Designing a minibinder against a HEPN AbiU2-like protein

A site made partly of helix and partly of loop, with charged, polar and greasy side chains close together, asks a binder to cover nonpolar surface without stranding polar groups away from water. That is the problem posed by this HEPN AbiU2-like domain-containing protein from Vibrionaceae. All structures and binding effects here are computed, and none has been tested experimentally.

The target sequence is: MNQSKQELKRDLVRVKEKLTHLNSDLTLYNQLFSDRENVQVLNSSGALVFHRFQQCLIDSIYMSISRLLDPAKTMGSKNLSFAHLASEFGLQDDTEVAEELALAITQYQDSKLKDYRNKVLSHNDHKTEKLDFYPFNTMLITELLHRFWKIVSLIEFKAGLVKETYTMSLEVIFTGDICGEALLCKLRERI

The starting binder, 64 residues with three helices, is: MMTEKEIEEALKKQDKILDKDIGKNEKLKKKILKFQKKQLKYYAKLLSGDGSRDAFEEILNEDD

Here is the predicted structure of the unmutated complex.
């Protein structure tokens, strides 16, 4: 009983860690790649480096979201997903959790993230080592991440681990020399 | 890398964002800011090279 509860709490912590990295990846992506002028600065500073980083970062964001939305099991193996987390707490049939997860899947599909990622990764679209600017409405992904945290909050609340639900606003603002905005500032002013 | 002063500056910005997002629920705001401070401490530890693979769990379990 207590050991089983510790394993459940550990999976909850692991999901929160994945969400923390996902929020950070999206923040960094938005800072570097969501503005045409910023892309021009990156191209003039280290085009191949940032071209590869853009591909790696969007792939990481895509894979993280996809894995969190996986069914509880694939081919008999447990996935570290919201569906798995819900089933661990006996909430797989909870109406509120099920509805939030269904909404998250719809938001993900509506975002067209898979198509955008495939465009960014496609070799047929690249003529040089430079980044092309591909506009993408990251607000839908930001709203999806808010819903991801709401799902975690609902699970914690219904499992009796917290007294109230919440949605965390998780564009964590990194300051100093460690964020993409600071990097762009330095690149613009070095010249 | 990320100093305690930089963490406090980031949390002040988050405080303003939360005032817009959740209004006057000070209890909830405090809970969220406490968690966000742990996220920032986690990244500070990783960037300094001191992070273990269990660092997030360890920081999250520190309380209060």

On the target, the site comprises a helical face running from R10 to S24, the helical residue W149, and a loop from E164 to I178. The binder's first helix lies against the loop, its third meets the helical face, and its second spans both. Each round makes one mutation in the parent sequence, meaning the best design so far.

The binder is first altered by I to K at position 17, in helix 1, where the isoleucine only grazes target I173. Its predicted grip is thereby tightened, and K17 becomes part of the parent sequence. The lysine finds no lasting partner, but binder A10 now meets target T175, binder I32 meets target L170, and binder N25 hydrogen bonds to target E164, while a few other packing contacts lapse. A charged residue may suit this peripheral position better than a greasy one, though any benefit appears indirect.

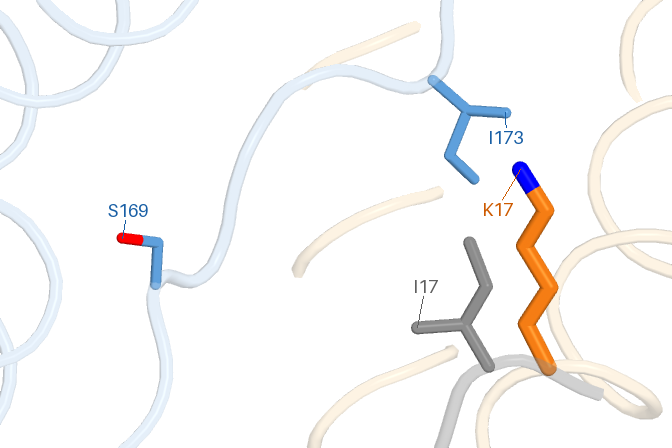
I to K at position 17 near target S169 and I173, with the old side chain gray, the new one orange and target residues blue. In every panel, a dashed line is a polar contact in that particular model; the text goes by what most predictions agree on, which may be fewer bonds.

Next comes A to L at position 10, where the helix 1 alanine rests against target T175. The leucine form is predicted to grip far less tightly, and it cannot be placed on the target with confidence. Probably the helix runs too close to the target loop here to admit a bulky side chain.

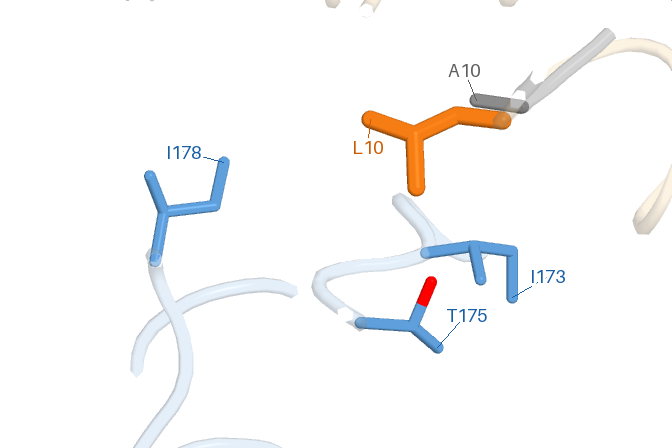
A to L at position 10, with target I173, T175 and I178.

Y to L at position 43 replaces a helix 2 tyrosine that hydrogen bonds to target H21 and S24 and leans on target V172. Against the parent sequence, the prediction is far worse. No reliable binding arrangement emerges. Leucine is hydrophobic but has neither ring nor hydroxyl, which suggests that greasiness alone is insufficient here.

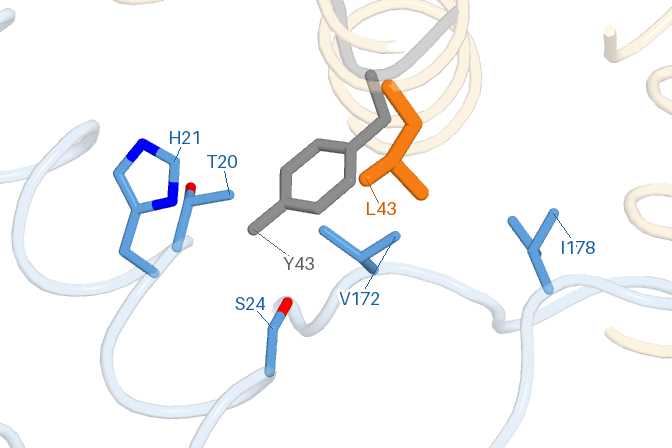
Y to L at position 43, overlaid on the parent's pose, with target T20, H21, S24, V172 and I178.

The binder is then altered by D to S at position 54, a loop residue in marginal contact with target R10. Its modelled grip is greatly loosened. Serine makes no persistent contact, while binder L28 and Y43 gain packing against target Y166 and T20, respectively. Losing a negative charge near the arginine may matter, but the contacts do not explain so large a drop.

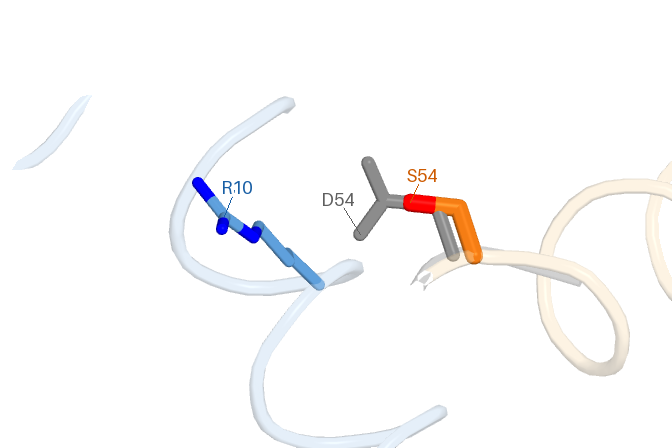
D to S at position 54, with target R10.

Y to N at position 43 puts a small amide in place of the tyrosine bonded to target H21 and S24. This form is expected to hold the target far more weakly, and the complex is poorly defined. Asparagine can hydrogen bond, but probably cannot reach the same partners. Taken with the leucine result, this suggests that the position needs a large ring and a polar tip together.

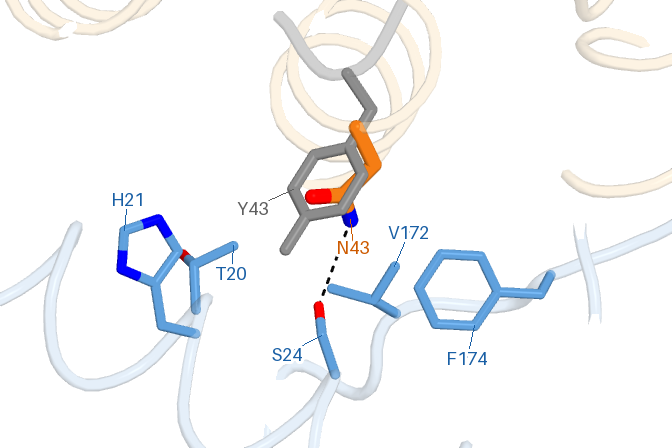
Y to N at position 43, with target T20, H21, S24, V172 and F174.

Next door, the mutation is Y to F at position 42. This tyrosine hydrogen bonds to target E17 and H21 and also lies against the histidine. Compared with the parent sequence, predicted binding is worse. Phenylalanine touches both target residues but bonds to neither, and the binder also loses its A10 contact with target T175 and its E57 salt bridge to target R10. The ring seems to preserve the fit, with the hydroxyl adding to it.

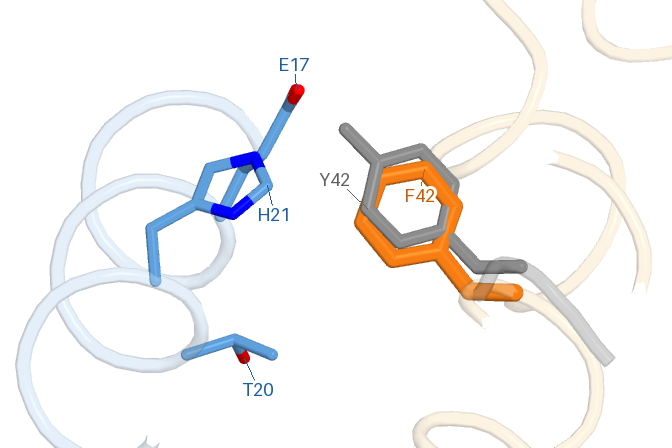
Y to F at position 42, with target E17, T20 and H21.

In the loop after helix 1, the binder is altered by N to M at position 25, where the asparagine hydrogen bonds to target E164. Its computed grip is thereby much weakened, and its placement becomes uncertain. A methionine side chain cannot donate that bond, and it may also suit the turn between the helices less well.

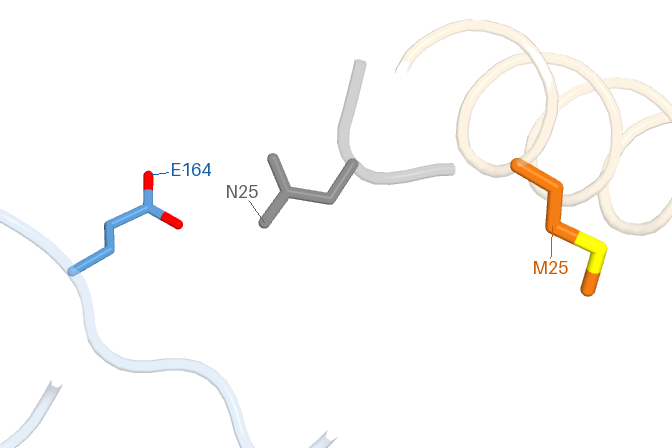
N to M at position 25, overlaid on the parent's pose, with target E164.

Q to E at position 39 falls in helix 2, where the glutamine hydrogen bonds to target T20 and the backbone of target L170, and touches target V172. The glutamate form is predicted to grip far less tightly, with no dependable docking. The shape is nearly the same, but a carboxylate cannot donate hydrogen bonds as an amide does, and burying its charge is likely to be costly.

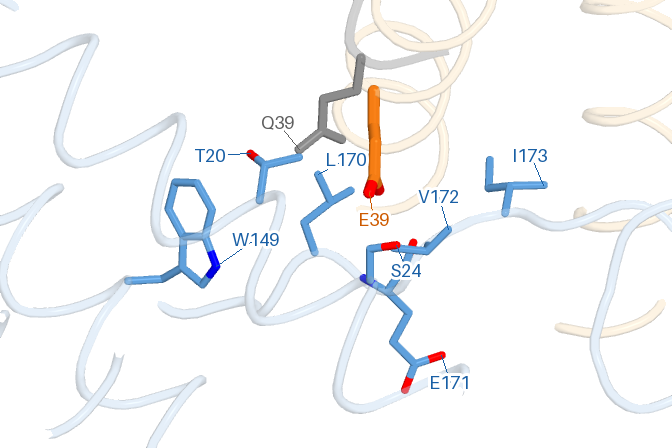
Q to E at position 39, with target T20, L170, V172 and their neighbours.

F to L at position 35 exchanges a helix 2 ring nestled against target K16, W149 and L170. Relative to the parent sequence, the computed result is far worse. Leucine still reaches target W149 and L170 but misses K16. Binder Q39 also loses its hold on target L170 and V172, and binder N25 its bond to target E164. The full ring may help seat the target loop for those other interactions.

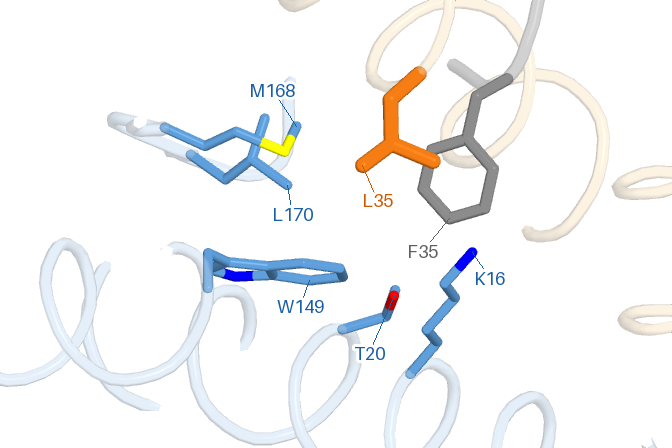
F to L at position 35, with target K16, T20, W149, M168 and L170.

In helix 3, the binder is altered by F to Y at position 56, whose ring covers target V13, K16, E17 and T20. Its predicted grip is sharply loosened. Yet tyrosine keeps that packing and adds hydrogen bonds to target T20 and the K16 backbone. Elsewhere, salt bridges form to target E164 and E171, while binder N25, I32 and F35 lose contacts. The cause is unclear, but the new bonds may not repay the cost of taking the hydroxyl out of water and making room for it.

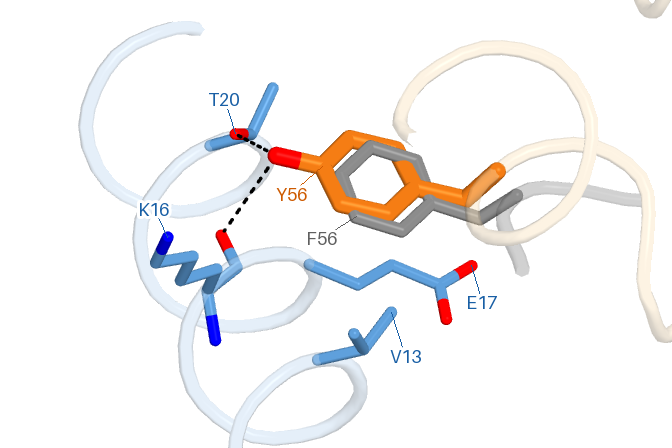
F to Y at position 56, with target V13, K16, E17 and T20.

Y to T at position 42 returns to the tyrosine that bonds with target E17 and H21. The threonine form is expected to bind far more loosely, and no convincing complex results. Its hydroxyl presumably sits too near the backbone to stand in for tyrosine's. Since phenylalanine costs less, the ring itself appears to matter.

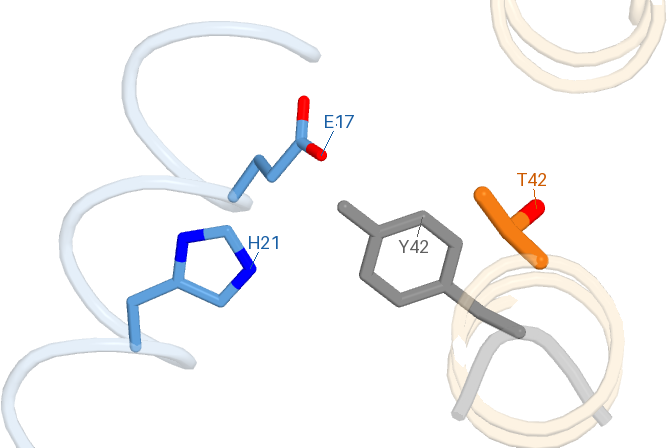
Y to T at position 42, with target E17 and H21.

E to D at position 6 shortens an acidic side chain in helix 1 that only brushes target T175. Against the parent sequence, predicted binding is far better, so D6 is carried forward with K17. Residue 6 now makes a backbone hydrogen bond to target T175. Binder E9 and K13 also settle against that threonine, and K13 against target I173, while binder A10, Q36 and Y43 give up some packing. The gain plausibly comes from helix 1 reseating along the target loop, since the charge is unchanged.

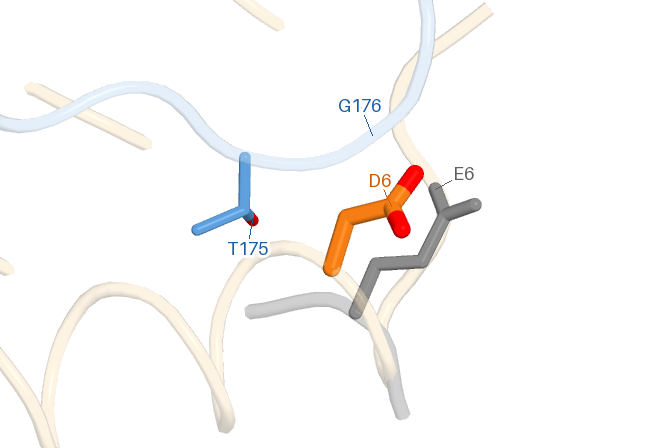
E to D at position 6, with target T175 and G176.

This binder is altered by F to E at position 56, replacing the ring that lies across target V13, K16, E17 and T20. Its modelled grip is thereby greatly loosened, leaving no trustworthy bound arrangement. Glutamate removes a broad nonpolar surface and would bring a negative charge near target E17, and both are likely to hurt.

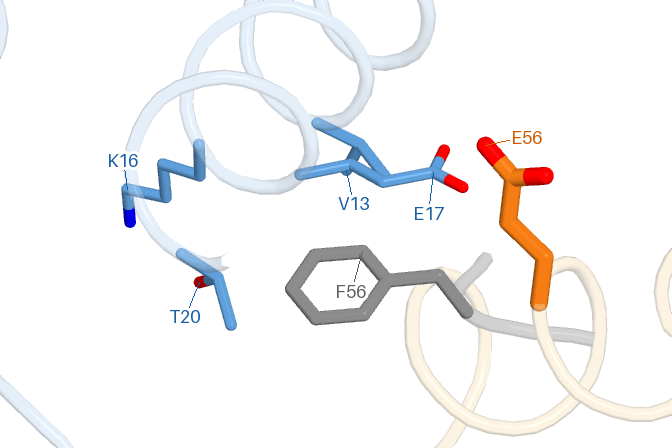
F to E at position 56, overlaid on the parent's pose, with target V13, K16, E17 and T20.

D to Q at position 54 changes a loop aspartate that, in the current parent sequence, forms a salt bridge with target R10. The glutamine form is predicted to grip far less tightly. It has no stable partner at this position, and binder E9, K13 and Q14 lose contacts with the target loop. With serine and glutamine both faring badly, the acid probably helps, either by attracting the arginine or by shaping the binder's own loop.

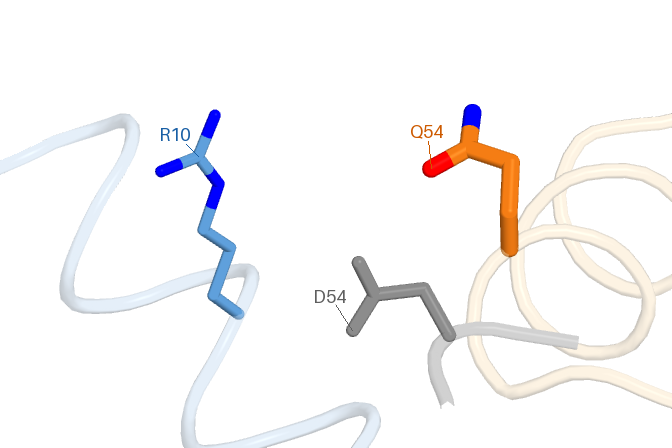
D to Q at position 54, with target R10.

F to N at position 35 revisits the ring that sits against target K16, W149 and L170. Beside the parent sequence, the prediction is far worse, and the binder's position is unresolved. A small polar amide is presumably a poor partner for tryptophan, leucine and the hydrocarbon stem of lysine. Together with the earlier leucine mutation, this points to a need for nonpolar bulk.

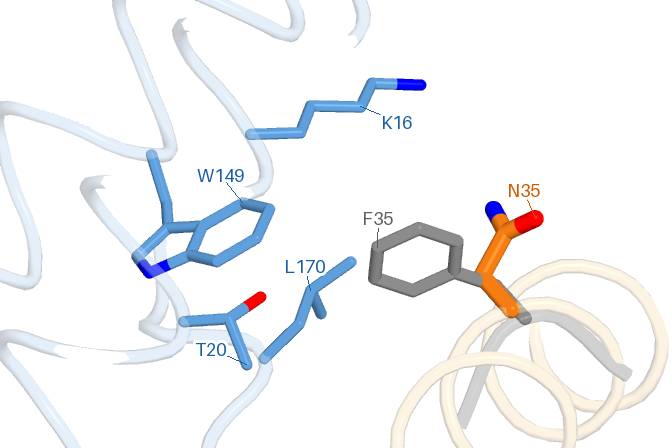
F to N at position 35, overlaid on the parent's pose, with target K16, T20, W149 and L170.

Now carrying D6, the binder is altered by F to Y at position 56, where the ring still contacts target V13, K16, E17 and T20. Its computed grip is again much loosened. Tyrosine makes the same added hydrogen bonds, and binder K27 and K31 pair with target E164, but binder D6 and E9 let go of target T175, and binder K13 of target I173. In both backgrounds, the hydroxyl seems to be accommodated at the expense of the fit elsewhere.

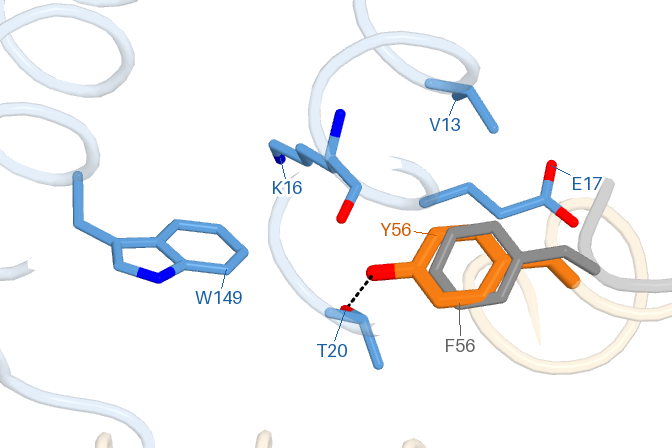
F to Y at position 56, with target V13, K16, E17, T20 and W149.

E to D at position 57 shortens a helix 3 glutamate that lies against target R10 and V13 and forms a salt bridge with the arginine. The aspartate form is expected to grip far less tightly. It touches only target V13, and binder F56 slips off target T20, although binder Y42 gains packing against target E17. With the charge conserved, lost reach is the likely cause.

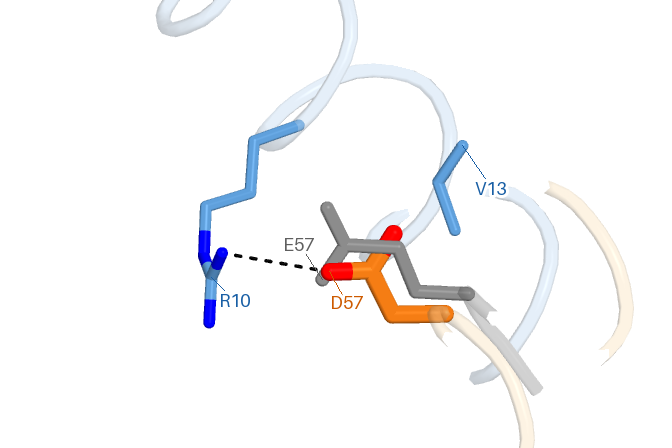
E to D at position 57, with target R10 and V13.

E to Y at position 57 swaps that same partner of target R10 and V13 for a neutral aromatic residue. Against the parent sequence, predicted binding is about equivalent, and the glutamate stays. Tyrosine lies against both target residues without the salt bridge. Binder Y42 and Y43 gain some packing, and binder F56 again leaves target T20. Reaching the arginine therefore seems more important here than complementing its charge.

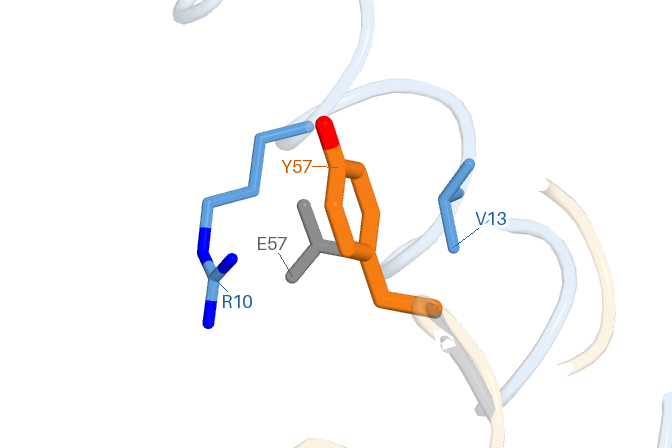
E to Y at position 57, with target R10 and V13.

The best design overall carries I to K at position 17 and E to D at position 6. It is predicted to bind far better than the starting binder, with a confidently modelled interface.

Its sequence is: MMTEKDIEEALKKQDKKLDKDIGKNEKLKKKILKFQKKQLKYYAKLLSGDGSRDAFEEILNEDD

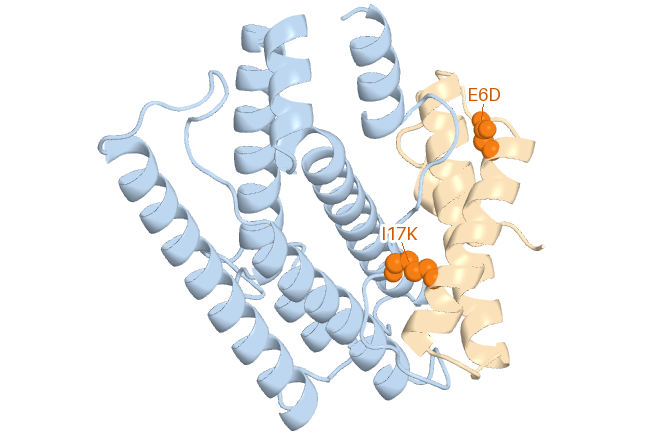
The whole final complex, with the target pale blue, the binder pale orange and the side chains that differ from the start as orange spheres.

For this target, the predictions favor a binder whose second helix ties the helical face to the loop. That means a large nonpolar ring at position 35 against target K16, W149 and L170, a neutral amide at 39 between target T20 and the L170 backbone, and tyrosines at 42 and 43 to reach target E17, H21 and S24. On helix 3 they favor phenylalanine at 56, across the target surface from V13 to T20. Target R10 is best met by aspartate at 54 and a long side chain at 57, either glutamate or tyrosine.

Along the target loop, the favored binder has aspartate at 6 and a small residue at 10 near target T175, lysine at the peripheral position 17, and asparagine at 25 facing target E164. The predictions argue against shrinking the aromatic residues, putting an acid at 39 or 56, neutralizing 54, shortening 57, or adding greasy bulk at 10 or 25. They also disfavor a hydroxyl at 56, where extra hydrogen bonds come with much weaker predicted binding.